Q: The target is an N-terminal E2 ubiquitin-conjugating enzyme.

Target sequence: MSTSSDRRLQKELNEMLKNPISGISVDTGAMKDDDLYKWHIQLSGSKGTFYDGERFTLQFKFSSTYPLDSPQVIFIGDNIPAHPHVYSNGHICLSILTEDWSPALTVEGVCLSIISMLSSAKVKKRPADDKIYVRICSKNPKKTKWDFHDEKA

Starting binder: SEELEIEKLDEVAKKILKKLIKFFKVNFPFFFKRSDFDPKFQLKALIDYLAEANGVSEEDTKKMKKAIEKLIEKFKKKYKKKKKQ

Predicted starting complex, target first:
């Protein structure tokens, strides 16, 4: 039986496959057993930035209440970008993934936000608290994964 | 007439600009919450990324940046009015 989350995710997948933006690619081969609730997306680093020539993989995990609930979005794989808002375990400090989430946002919109974050980087380094965050987050990821470098704080 | 201005852009640039306008409209409060945040810098960097990745001409890239700057100014005024109330 198709749910509203199923329909929304299928619509977003179809749109991204039909009208792709170069540099943002859904890895449909990684969607094992047609699991719409776990996506892998390839991002390309922009020429002339710190990330020139690099490729990154994002993992999106969705709940059954998507889009009312935000997706879990992390970098995975062997190249996690060094950025003041990206931890070495792939966690991303970006408020639209938590407190500023809106059901009007899409997977593509999240990808554009992450690209904007990477493309506007002033330094290529991890957050100052990376070592502590990665240790604490592993023990309690649901409660501590967000608020360490929020510009609002 | 505004439809005709958008139609002047190359097909790829037109699709990208439409996506960027939608992206900004959904996210505009985020860009204005902090007084030291520079949405023009952020969105122009995004435009440069997308233009490079998608083969958009320098001429169309400049037109996209100009359109986004106008949108930012429009929504900056809209955000100030909502915050005043």
């Amino acid at each position: 039986m198709s749910t509203s989350s199923d329909r929304r995710l299928q619509k977003e997948l179809n749109e991204m496959l039909k009208n792709p933006i170069s540099g943002i690619s859904v890895d449909t081969g990684a969607m094992k057993d047609d699991d719409l609730y776990k996506w892998h997306i390839q991002l390309s680093g922009s020429k002339g930035t710190f990330y020139d020539g690099e490729r990154f993989t994002l993992q999106f995990k969705f709940s059954s209440t998507y889009p009312l609930d935000s997706p879990q979005v992390i970098f995975i794989g062997d190249n996690i970008p060094a950025h003041p808002h990206v931890y070495s375990n792939g966690h991303i400090c970006l408020s639209i993934l938590t407190e500023d989430w809106s059901p009007a946002l899409t997977v593509e919109g999240v990808c554009l936000s992450i690209i904007s974050m990477l493309s506007s980087a002033k330094v290529k380094k991890r957050p100052a608290d990376d070592k502590i965050y990665v240790r604490i987050c592993s023990k309690n990821p649901k409660k501590t994964k967000w608020d360490f470098h929020d510009e609002k704080a | 007439s505004e439809e005709l201005e958008i139609e002047k852009l190359d097909e790829v640039a037109k699709k990208i600009l439409k996506k960027l306008i939608k992206f900004f409209k959904v996210n505009f409060p985020f860009f204005f919450k902090r007084s030291d945040f520079d949405p023009k810098f952020q969105l122009k960097a995004l435009i440069d990324y997308l233009a490079e990745a998608n083969g958009v001409s320098e001429e169309d890239t400049k037109k996209m940046k100009k359109a986004i700057e106008k949108l930012i100014e429009k929504f900056k005024k809209k955000y100030k009015k909502k915050k005043k109330q």

A: All structures and outcomes here are model predictions, and experiments might show different effects on binding.

Q: Round 1 makes the binder mutations F37M, Y49K and L50Q. What do the original residues touch, and what happens?

A: Loop residue F37 has no consistent contact. In helix 3, Y49 hydrogen-bonds to the backbone of target G23 and S44 and lies against S44, S46 and I115, while L50 meets target L112. Predicted affinity is lower, and no reliable binding position emerges. Replacing two large interface residues with flexible polar ones probably costs packing, though their effects cannot be separated.

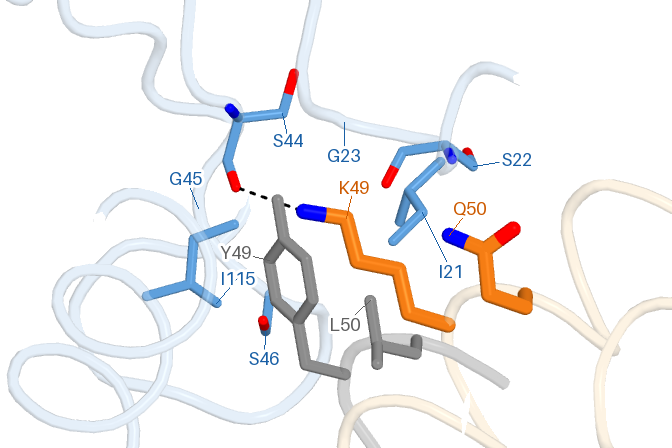
Y49K and L50Q near target G23, S44 and I115, with old side chains gray, new ones orange and target residues blue. The close-ups each come from a single predicted structure, whose polar contacts are dashed; the text counts only contacts that most of the models share.

Q: What about R34K in round 2?

A: R34 sits in a binder loop without a regular partner. The mutation lowers predicted affinity and leaves the binder's placement uncertain. The positive charge is retained, and the contacts offer no explanation.

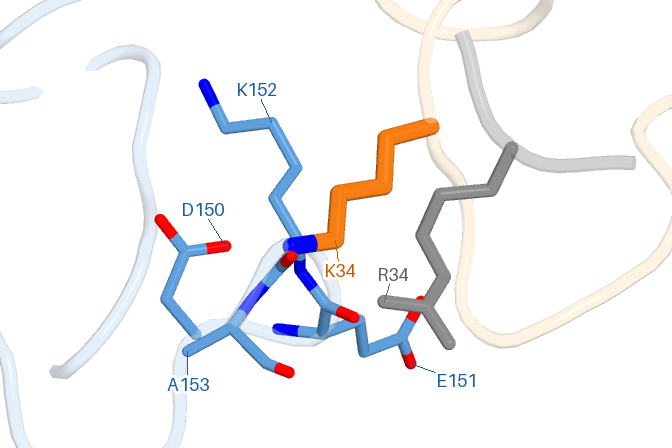
R34K, overlaid on the earlier design's pose, near target D150 and E151.

Q: Round 3 tries K15R, in helix 2.

A: K15 only grazes target N19. Predicted affinity is essentially unchanged. Arginine adds a hydrogen bond to the backbone of target P20, perhaps too exposed to water to matter much. The starting design remains the parent sequence.

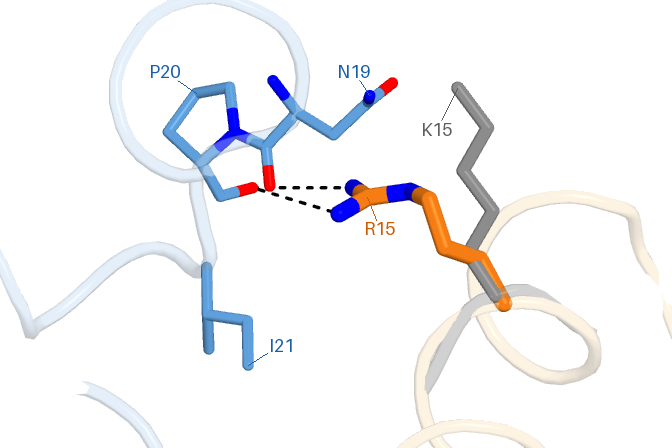
K15R beside target N19, P20 and I21.

Q: Round 4 combines K15R with F30M and A53E.

A: Besides K15's light contact, F30 in helix 2 rests on target I96 and D100, and the backbone of A53 in helix 3 hydrogen-bonds to target S22. Predicted affinity is higher, making this the parent sequence. R15 brushes target N19, P20 and I21, M30 retains the D100 contact, and E53 adds packing against S22 to the backbone bond. Since K15R alone was neutral, the other mutations probably contribute, but neither is isolated.

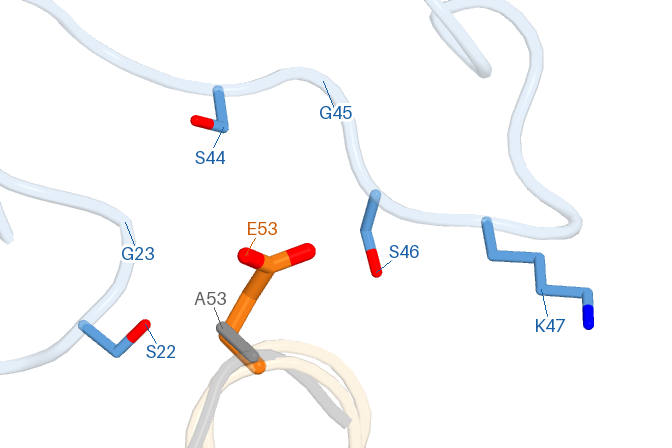
A53E near target S22, G23 and S46.

Q: How does F23V fare in round 5?

A: F23, in helix 2, covers target G109, L112 and S113. Predicted affinity is far lower, with no dependable binding arrangement. A ring can fill the space over a glycine, which has no side chain, and in this background valine probably leaves too much empty.

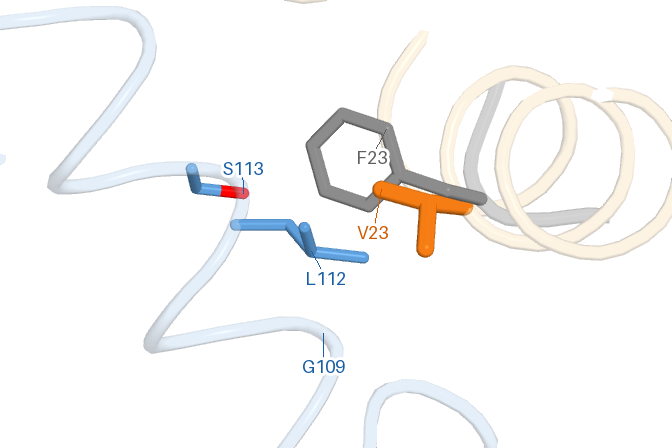
F23V facing target G109, L112 and S113.

Q: Round 6 brings V26I, Y49L and E53D.

A: V26, in helix 2, nestles against target A104 and L105. Y49 bonds to the target backbone at G23 and S44, and E53 contacts target S22. The result is much lower predicted affinity, and the binder cannot be placed reliably. Leucine lacks tyrosine's hydroxyl, isoleucine may crowd its site, and aspartate suits helices poorly; any could contribute.

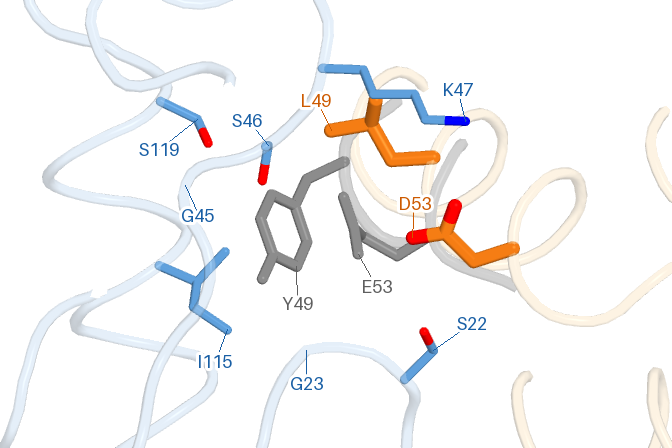
Y49L and E53D near target S22, G23, S46 and I115.

Q: And V12E in round 7?

A: V12, in helix 2, has no lasting target contact. Predicted affinity comes out higher, and the mutation is carried forward. E12 makes no lasting contact either, but binder I16 now meets target I21, and binder K19 gains a salt bridge to target E15 and a hydrogen bond to the N19 backbone. The effect looks indirect, possibly because glutamate steadies this lysine-rich helix.

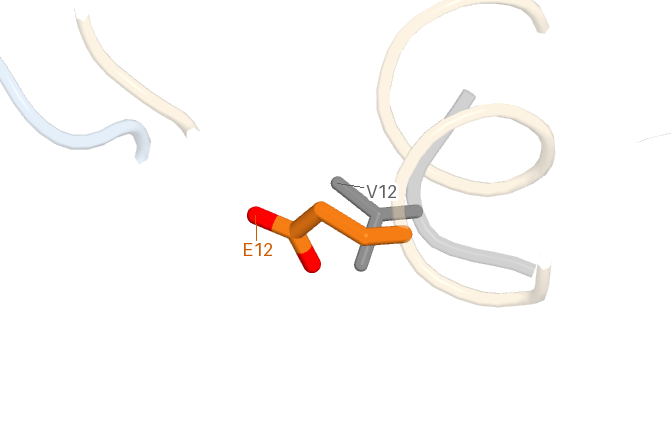
V12E, with no target residue close enough to draw.

Q: Round 8 introduces F23N, N27I and Y49R.

A: F23 and Y49 hold their original sites, while N27 in helix 2 skims target I96 and L105. Predicted affinity ends up far lower. N23 keeps only target G109, I27 just reaches L105, and R49 bonds to the S44 backbone but no longer to G23. Binder K33 and R34 lose salt bridges to target D100 and E99. Removing both aromatic rings plausibly loosens the interface, despite some new packing by binder L20 and F31.

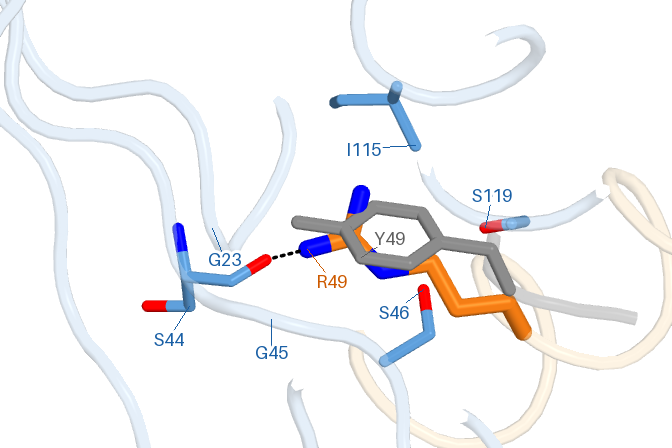
Y49R near target G23, S44, S46 and I115.

Q: What does E53Q do in round 9?

A: E53 hydrogen-bonds through its backbone to target S22. Glutamine gives higher predicted affinity and joins the parent sequence. It keeps that bond and lies against target S22 and G23. Binder E52 gains a hydrogen bond to target S46, although K19 loses its bridge to target E15. A neutral amide may settle against this uncharged loop more easily than a carboxylate, which is costly to strip of water.

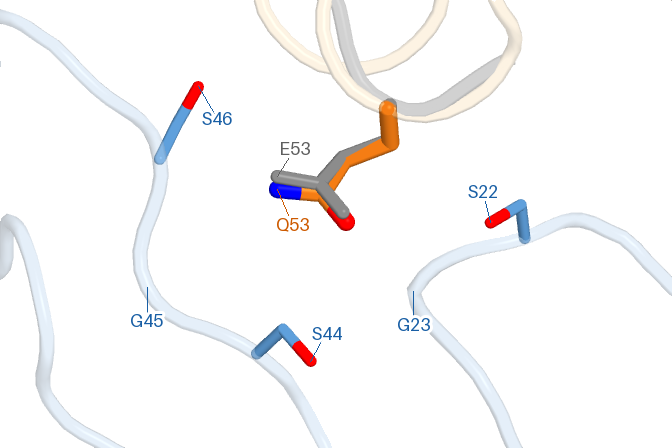
E53Q beside target S22, G23 and S46.

Q: Round 10 reverses a charge with K78E.

A: K78, in helix 4, does not engage the target. Predicted affinity stays about level, so the parent sequence stands. E78 finds no partner either, which probably explains the indifference to charge.

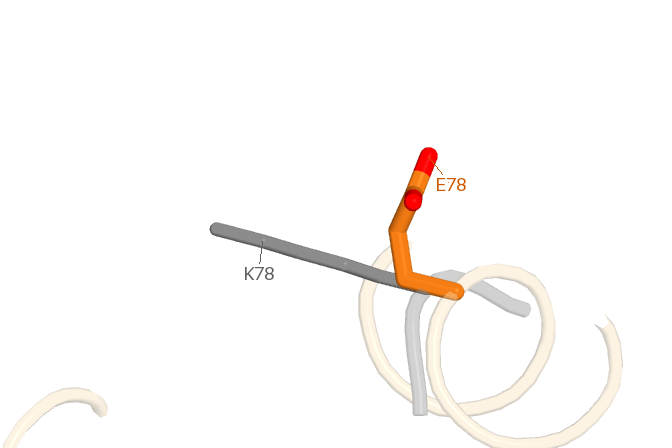
K78E, with no target residue within drawing range.

Q: Round 11 applies R34K to the current parent sequence.

A: Here R34 hydrogen-bonds to the backbone of target F148. There is little change in predicted affinity, and arginine stays. K34 forms salt bridges with target E99 and D100 and leans on F148, apparently an even trade. The contrast with round 2 suggests that the surrounding sequence matters.

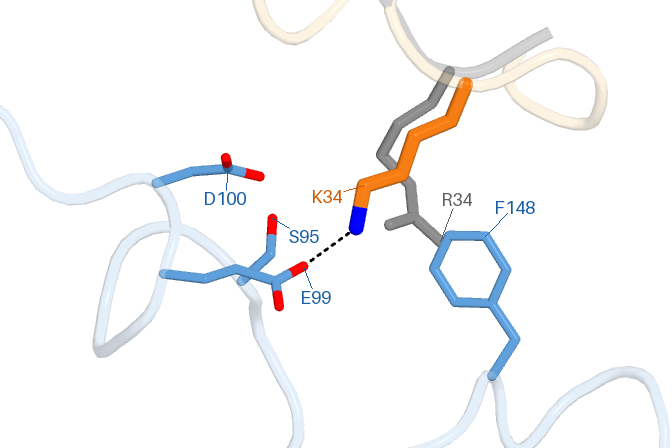
R34K near target E99, D100 and F148.

Q: Round 12 makes V26L, Q42L and D48N.

A: V26 sits against target A104 and L105. In helix 3, Q42's backbone hydrogen-bonds to target S116, and D48 has no persistent contact. Predicted affinity is much lower. L26 only grazes target A104, L42 loses the bond and merely brushes S116 and S120, and N48 remains unengaged. Binder F23, M30 and L46 also shed contacts. The leucines may fit poorly enough to shift both helices, though neither is tested alone.

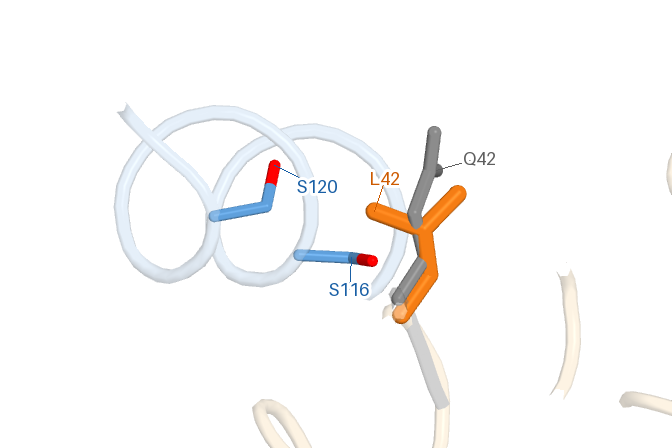
Q42L facing target S116 and S120.

Q: Round 13 returns to F23V.

A: F23 still spans target G109, L112 and S113. Predicted affinity is lower, though less drastically than in round 5. V23 holds G109 and L112 but misses S113, while binder R15, I16 and K19 lose contacts with target N19 and I21. Without compensation, the smaller side chain seems to seat helix 2 less well.

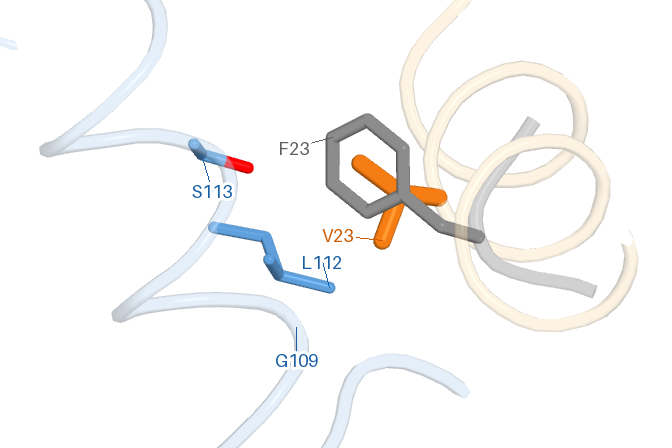
F23V against target G109, L112 and S113.

Q: What follows from P29K in round 14?

A: P29, in helix 2, has no regular target partner. Predicted affinity hardly moves, and the mutation is not kept. K29 is also unengaged, and binder R15 loses a hydrogen bond to target N19. Removing a proline often helps a helix, but no benefit shows here.

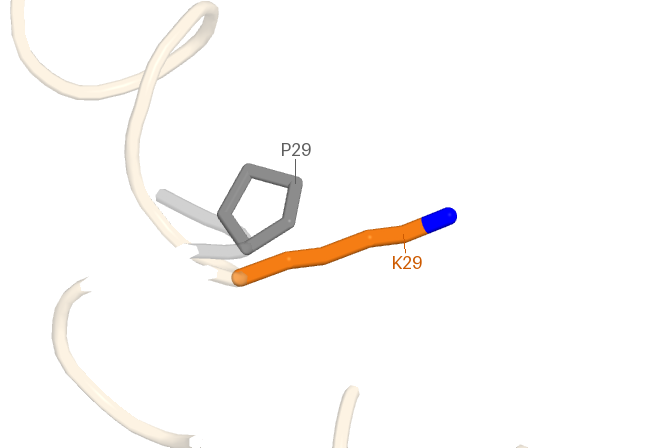
P29K, with no target residue near enough to show.

Q: Round 15 tries F41A.

A: F41, in helix 3, rests on target S120. Predicted affinity is similar, leaving the parent sequence in place. Alanine gives up that contact, and binder I16 and L46 lose touch with target I21 and L112. A ring against a small polar serine may contribute little, but the contacts do not explain why the other losses are tolerated.

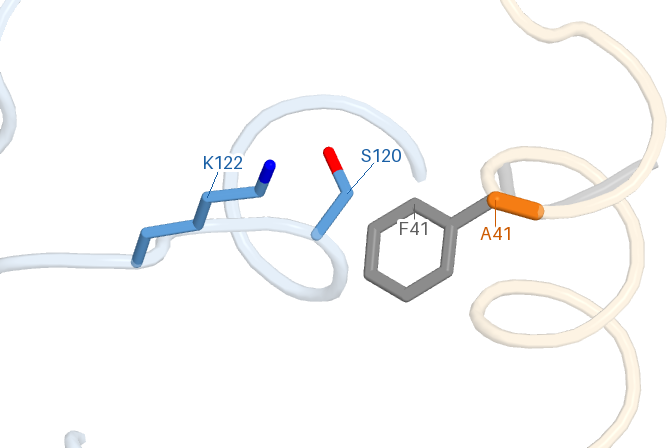
F41A near target S120 and K122.

Q: Round 16 combines L20I, F23V and N27T, all in helix 2.

A: L20 has no stable contact, F23 covers target G109, L112 and S113, and N27 lightly touches I96, L105 and S113. Predicted affinity is higher, and all three are kept. I20 remains unengaged, V23 holds target G109 and L112, and T27 fits against I96 and L105. Binder S35 and D36 gain hydrogen bonds to target H149, while contacts around target N19 and I21 are rearranged or lost. Since F23V alone was unfavorable twice, its companions probably compensate, perhaps through threonine's methyl group meeting the hydrophobic patch.

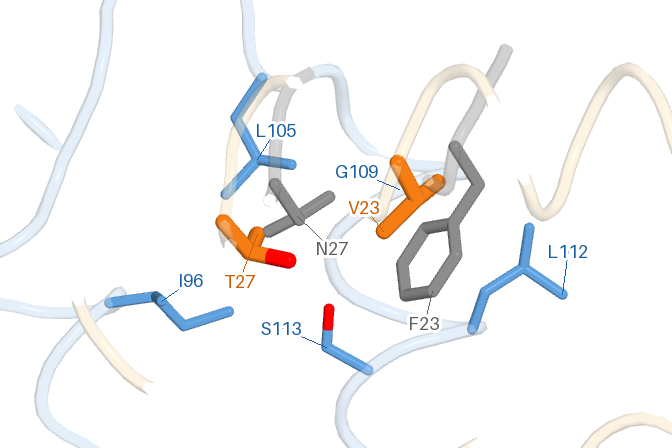
F23V and N27T near target I96, L105, G109, L112 and S113.

Q: Which design is best overall?

A: The one from round 16, carrying V12E, K15R, L20I, F23V, N27T, F30M and A53Q. Its predicted affinity is far higher than the starting design's, and its interface is modelled with confidence.

Final binder: SEELEIEKLDEEAKRILKKIIKVFKVTFPMFFKRSDFDPKFQLKALIDYLAEQNGVSEEDTKKMKKAIEKLIEKFKKKYKKKKKQ

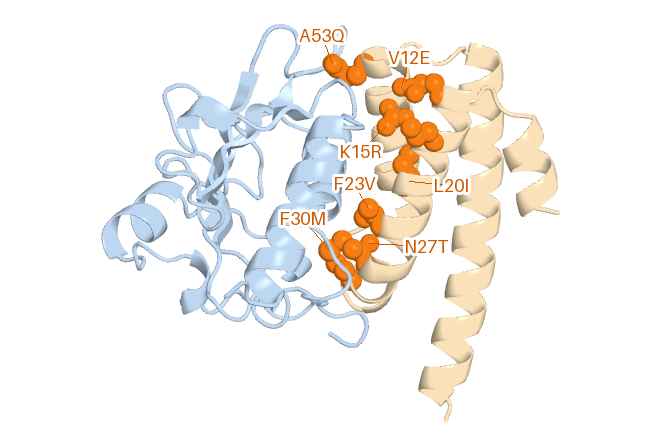
The final complex, with the target pale blue, the binder pale orange and side chains that differ from the start as orange spheres.

Q: What does this target want from a binder?

A: The predictions favor two helices covering its hydrophobic surface. Binder V23, V26, T27 and M30 lie across target L94, I96, A104, L105, G109 and L112, while binder L46 and L50 converge on L112. Position 23 prefers phenylalanine over valine unless L20I and N27T come with it.

At the polar edges, they favor neutral glutamine over glutamate at binder position 53, and tyrosine at 49, which both packs and bonds to the target backbone. Binder Q42 sits by target serines, and positive side chains at binder 19, 33 and 34 pair with target E108, D100 and E99. Glutamate at 12 appears to help indirectly, while positions 29, 41 and 78 tolerate the changes tried.

The predictions argue against enlarging V26 or replacing Q42, Y49 or L50, although that evidence comes entirely from combined mutations.